Scientist: The target is a Mur ligase C-terminal domain-containing protein from Flavobacteriia: MSISAYALENNYKVKKAMASNMMSELMHVRKQTIRECMSVYDHEEHRLEEVLKISGVQYINDSKAENVNSAYFALDSMMMPTVWIVGGVNNKHDYDSLMPLVREKVKAIICLGDNNYEIIQTFGNVVDIMIEAHSMEEAVQIAYRLTKKGDAVLLSPAGKAVNMFSDYKERGLKFKEAVRNL

The starting design is a 66-residue minibinder: MEERSFRFRFPLRVRIGDFNFSLSIYLRADSDDEKEGRRLRRRLARSLRENGIEIISIEFELVEIN

Backbone model:
């Protein structure tokens, strides 16, 4: 099963739940989600978008993840050791809900945004390598060097792009550009 | 019971291709003393060089984790 099929399945479930504006019930129900439209899906740029596979490493653009709940579904969909690029404006202080997924799936965190201190404090006891990067190009170059065949690089920021980028679309385009320049 | 957790922060300036990058790396540590910081710095430097990254500067400082 490809990463793209897994990522799509989880992304579709997240989009349906978030469109219903039922965030709290989504958190309760997401382990019970059953129905899956494997043959037809609403593909969306910047939502668990597979960019390239380089040296056996899958690069995934989930720049549209502007909150923790969206990042939760992205991390949940990962089936391999993952370098997670995270950061942005997040005033809810809610990263703790990601702890089980980070512990299980994340081999390194690259912080790219305004909440680096909080991310480091939250995950510093469960992730061996944490990096502060100052541009998307830096983040991707370092991610490339932290990964080996079978790993993934996931941009799922769990925060808004507004200080470093004009919006999540620019953030996602910068990620894809950086990946293409590896 | 609280389990003590130590991190060292490594402010780095590196060259990749024609560009200089400034970043910070955080590594878990077994202890909080300077000997451990120097050990981790050597291991980090070795890993970066083995991956073709030219190190312009690398420092370390202890960071408290809650």

Where do they meet?

Colleague: The binder's second strand pairs with the target strand running from Ile129 to Glu132. Nearby, the target offers a loop around Asn125 and a helix bearing Glu137, Glu138 and Ile142. None of these binders has been made or tested; structures and outcomes alike are computed.

Scientist: Call the best design so far the incumbent. Do R7S and I65F compromise binding relative to it?

Colleague: Yes, predicted binding suffers. Binder Arg7, on the first strand, hydrogen-bonds to the backbone of target Gly124, Val127 and Asp128, while binder Ile65, on the fourth, only grazes the target. Serine is probably too short for those bonds, but the variant has no reliable placement and neither change is isolated.

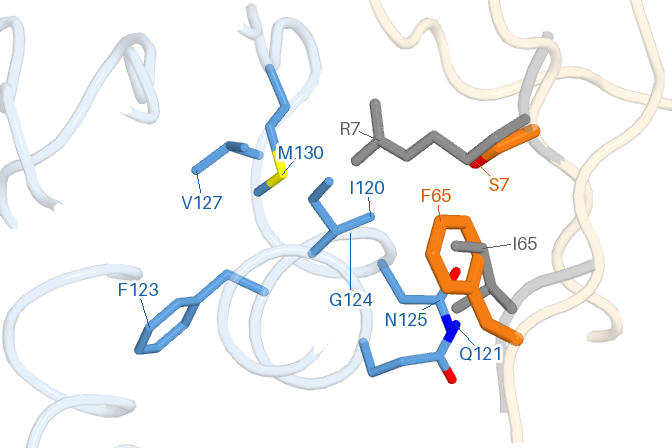
R7S and I65F near target Gln121, Gly124 and Val127, with old side chains gray, new ones orange and target residues blue. Here and below, any dashes link polar atoms that lie close in one sampled model; some don't hold up in repeat predictions, and the text doesn't count them.

Scientist: If we make R9E and E64K, do we lose affinity?

Colleague: Yes, predicted affinity falls sharply. Binder Arg9 forms a salt bridge with target Glu132, and the backbone of binder Glu64 bonds to target Gln121. The new contacts are uncertain, though a glutamate facing Glu132 would plausibly turn attraction into repulsion.

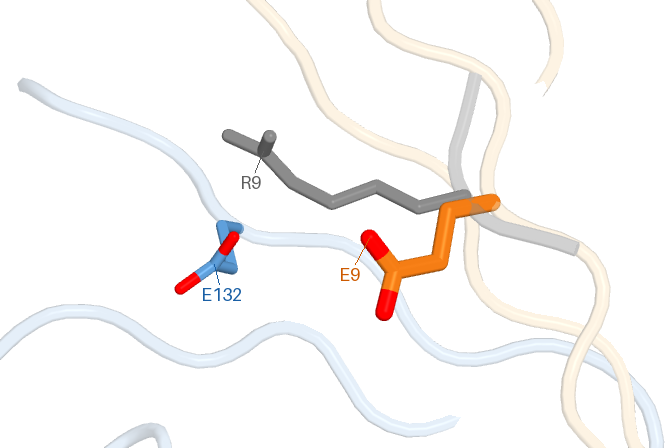
R9E beside target Glu132, with the variant laid onto the earlier pose.

Scientist: Is E2R with F19K an improvement or a regression?

Colleague: A predicted improvement, and it becomes the incumbent. Binder Phe19 only brushes target Glu137, whereas Lys19 lies against it and forms a salt bridge. Binder Asn51 also gains contact with target Arg145. Position 2 has no steady contact before or after, so the charge pair is the likelier explanation.

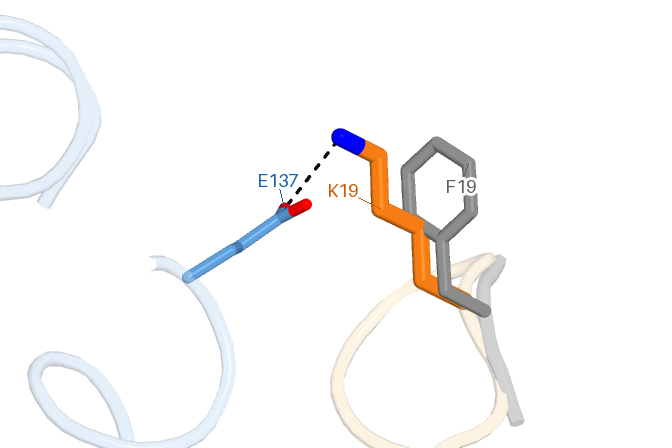
F19K beside target Glu137.

Scientist: Do M1I, K19Q, F21R and L27I compromise binding?

Colleague: Yes, severely in the prediction, leaving no trustworthy pose. Glutamine cannot keep binder Lys19's salt bridge, and arginine replaces the ring of binder Phe21, which rests on target Glu137 and Glu138. Either loss could matter; binder Met1 and Leu27 have little contact to lose.

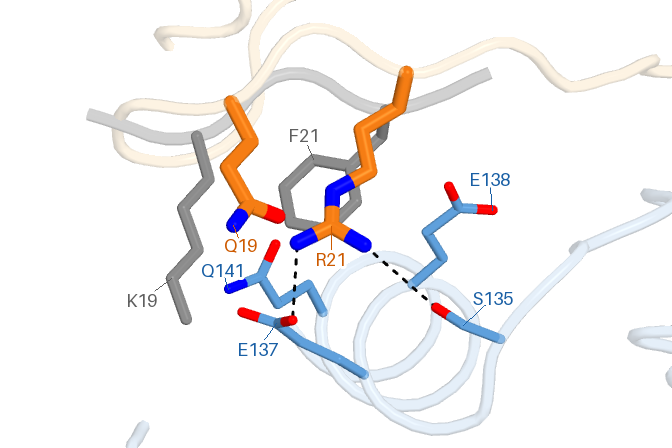
F21R and K19Q near target Glu137, Glu138 and Gln141.

Scientist: If we pair F21R with I65Y, do we lose affinity?

Colleague: Yes, computed affinity drops steeply, and the placement is unresolved. In the incumbent, binder Ile65 sits against target Gln121 and Gly124. Arginine at 21 might seem suited to the target's glutamates, but their side chains also have hydrocarbon stems, which a ring may cover better. The bulky tyrosine could share the blame.

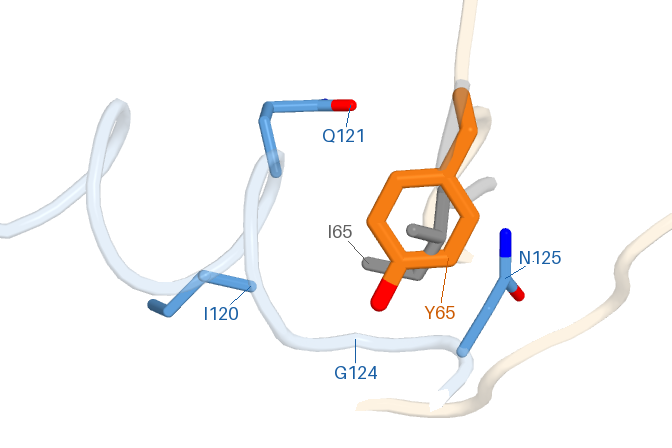
I65Y near target Gln121, Gly124 and Asn125.

Scientist: Is the E3D, I16S, F21M and I65T variant an improvement or a regression?

Colleague: A large predicted regression. Binder Glu3 has no steady contact, but Ile16 leans on target Gln141, and binder Phe21 and Ile65 supply packing too. Smaller or more polar replacements probably weaken those patches, although no dependable pose shows how.

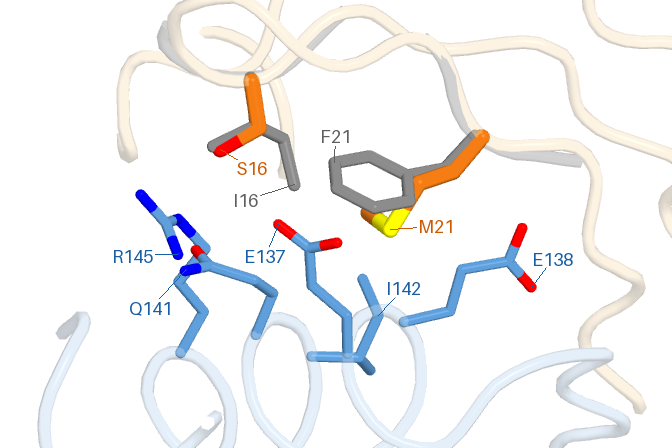
F21M and I16S near target Glu137, Glu138 and Gln141, with the variant laid onto the earlier pose.

Scientist: Do K19R, F21N, L23N and Y26Q compromise binding?

Colleague: Yes, modelled binding is far worse. Binder Leu23 contacts target Ile142, while binder Tyr26 covers target Ile120, Met130 and Glu132 and hydrogen-bonds to that glutamate. The variant cannot be placed with confidence, but three polar amides presumably strip the pairing strand of much of its hydrophobic surface.

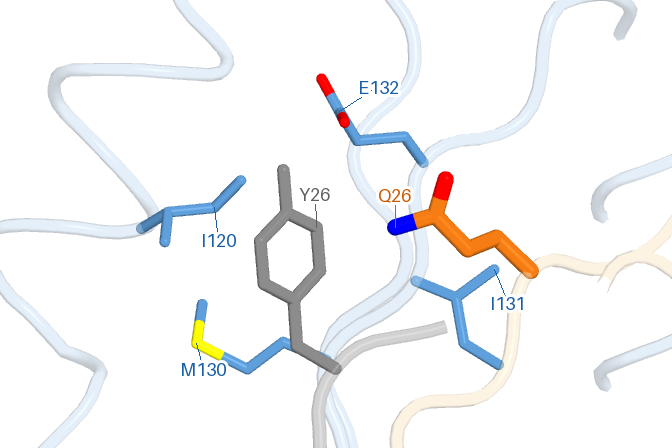
Y26Q near target Ile120, Met130 and Glu132, with the variant laid onto the earlier pose.

Scientist: Do we lose affinity with R7Q and I16F?

Colleague: Yes, a great deal is predicted to go. Glutamine may not reproduce binder Arg7's bonds to the target loop, and phenylalanine may fit poorly where binder Ile16 meets target Gln141. Without a settled pose, both remain guesses.

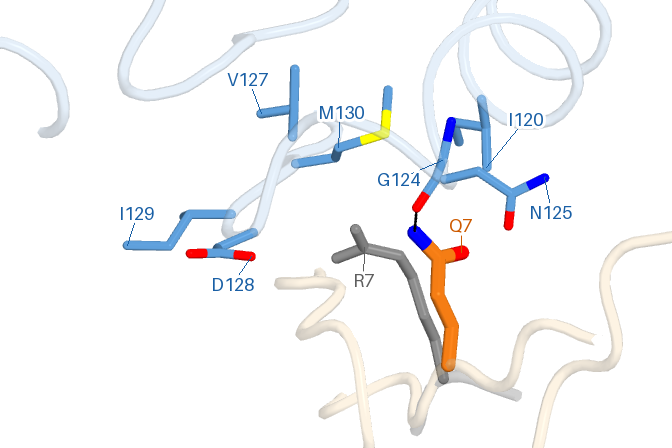
R7Q near target Gly124, Val127 and Asp128.

Scientist: Is the step with S5F, S22A, S24Y and L27M an improvement or a regression?

Colleague: A regression, as computed. Binder Phe5 touches target Asn125 but lacks serine's hydrogen bond to it. Binder Ala22 keeps a backbone bond to target His134 and loses one to Glu138, while binder position 27 stays marginal. Binder Tyr24 adds packing on His134, apparently too little to compensate, especially as the Arg9 salt bridge and Ile65's contact with target Gly124 also go.

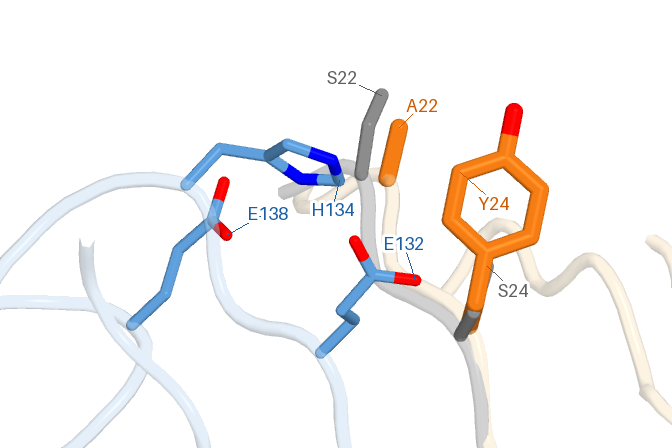
S24Y and S22A near target Glu132, His134 and Glu138.

Scientist: Do R7L, S22E, S24I and I65F compromise binding?

Colleague: No, predicted binding roughly matches the incumbent, which stays. Binder Leu7 gives up arginine's loop bonds, and binder Arg9 and Asn51 lose their contacts, while Glu22 retains its backbone bonds. In return, binder Ile24 adds packing on target Glu132, binder Phe65 and Arg28 on target Asn125, and binder Leu27 and Ser47 near the target's N-terminus. Gains and losses seem to cancel.

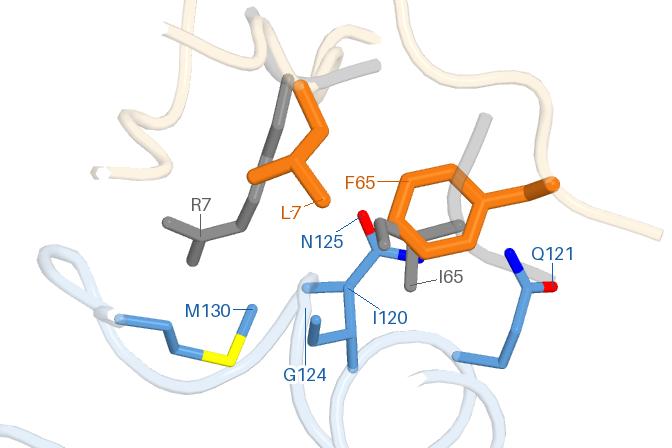
I65F and R7L near target Gln121, Gly124 and Asn125, with the old binder laid onto the new pose.

Scientist: If we make L23I, I25V, R43E and S47R, do we lose affinity?

Colleague: No, we gain predicted affinity, and all four carry forward. Binder Ile23 reaches target Ile131 as well as Ile142, and binder Val25 reaches target Ile129 as well as Ile131. Beta-branched side chains favor strands and may fit this hydrophobic patch well. On the binder's helix, Arg47 now skims target Asp128 and Ile129, while position 43 stays out of contact. The gain comes despite binder Ser22 losing its bond to target Glu138 and binder Arg28 its salt bridge to Asp128.

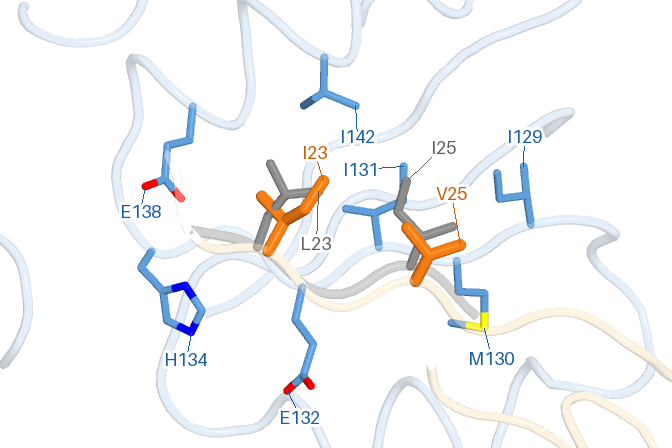
L23I and I25V near target Ile129, Ile131 and Ile142.

Scientist: Is S5V with I65F an improvement or a regression?

Colleague: A modelled regression. Binder Val5 trades the hydrogen bond to target Asn125 for simple packing. Binder Phe65 keeps target Gln121 but leaves Gly124 for Tyr117 and Ile120. Either shift could be responsible.

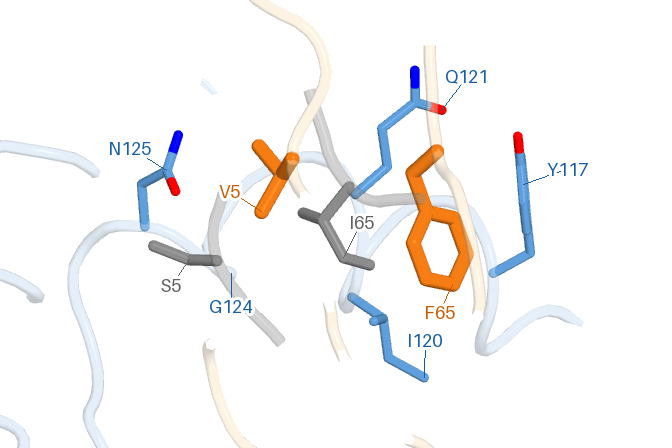
I65F and S5V near target Tyr117, Ile120, Gln121 and Asn125.

Scientist: Does S5V compromise binding when paired with F6Y?

Colleague: Yes, it is expected to. Binder position 6 has no steady target contact with either ring, and Val5 again lacks the bond to target Asn125. That recurring loss suggests serine's hydroxyl matters, though S5V never appears alone.

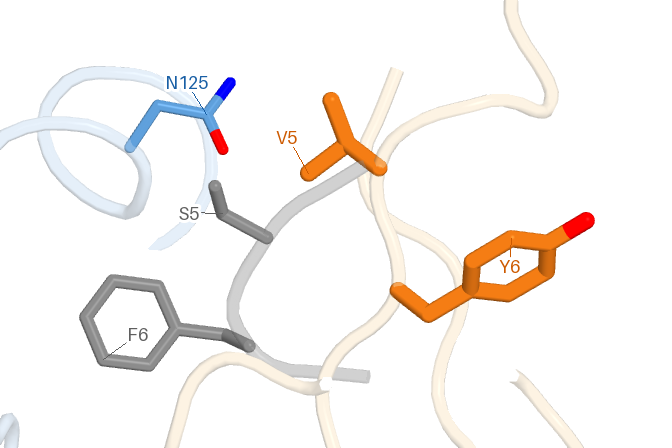
S5V and F6Y near target Asn125, with the old binder laid onto the new pose.

Scientist: If we make R7L and R28K, do we lose affinity?

Colleague: No, computed affinity rises, giving a new incumbent. By this step binder Arg7 has no steady contact, so leucine seemingly sacrifices little as it settles against target Gly124, where the lack of a side chain allows close approach. Binder Lys28 rests on target Asn125 in place of arginine's bond to its backbone, and binder Ile16 loses target Gln141. These contacts only partly explain the gain.

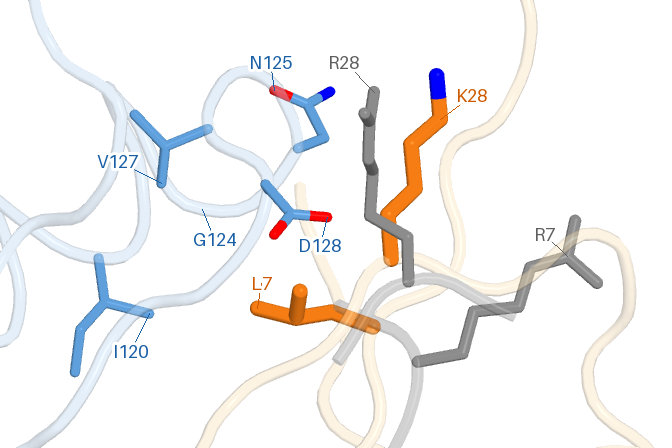
R28K and R7L near target Gly124, Asn125 and Asp128.

Scientist: Is S24I with L48F an improvement or a regression?

Colleague: An improvement in predicted binding, and both are kept. Binder Ile24 preserves the backbone pairing with target Glu132 and adds side-chain packing against it. Binder Phe48 just reaches target Ile129, where leucine has no steady contact, and binder Ile65 gains target Gly124 and Asn125. The extra packing may outweigh losing binder Arg9's salt bridge and the backbone bonds from binder Glu64 and Asn66 to target Gln121.

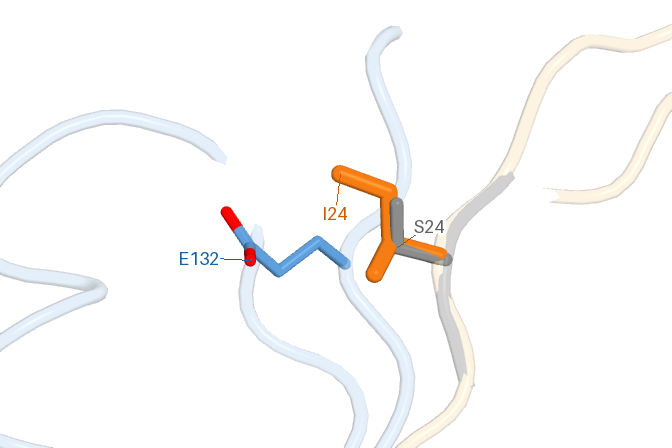
S24I beside target Glu132.

Scientist: Which design is best overall?

Colleague: The one carrying E2R, R7L, F19K, L23I, S24I, I25V, R28K, R43E, S47R and L48F. Its interface is confidently modelled, and it is predicted to bind far better than the start: MRERSFLFRFPLRVRIGDKNFSIIVYLKADSDDEKEGRRLRRELARRFRENGIEIISIEFELVEIN

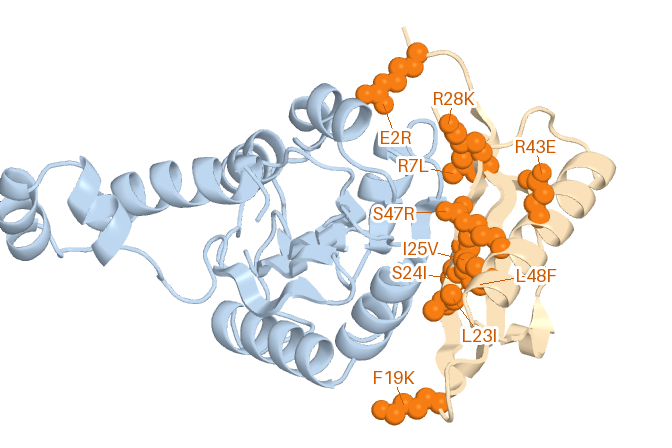
The final complex, with the target pale blue, the binder pale orange and side chains that differ from the start as orange spheres.

Scientist: So what does this target want from a binder?

Colleague: The predictions favor a strand whose backbone pairs with target Met130 and Glu132. Beta-branched hydrophobic residues suit binder positions 23 to 25, covering target Ile129, Ile131, Glu132 and Ile142, flanked by the rings of binder Phe21 and Tyr26.

Around that core, they favor positive charges facing acids: in the final model, binder Lys19, Arg47 and Arg2 pair with target Glu137, Asp128 and Asp96, respectively. At the target's Gly124 and Asn125, they favor a small hydrogen-bonding residue at binder position 5 and aliphatic ones at 7 and 65.

They weigh against making the strand's hydrophobic contacts polar, replacing binder Phe21, putting a hydrophobic residue at 5, or placing an acid at 9 opposite target Glu132. Since every step combines changes, each of these preferences is an inference.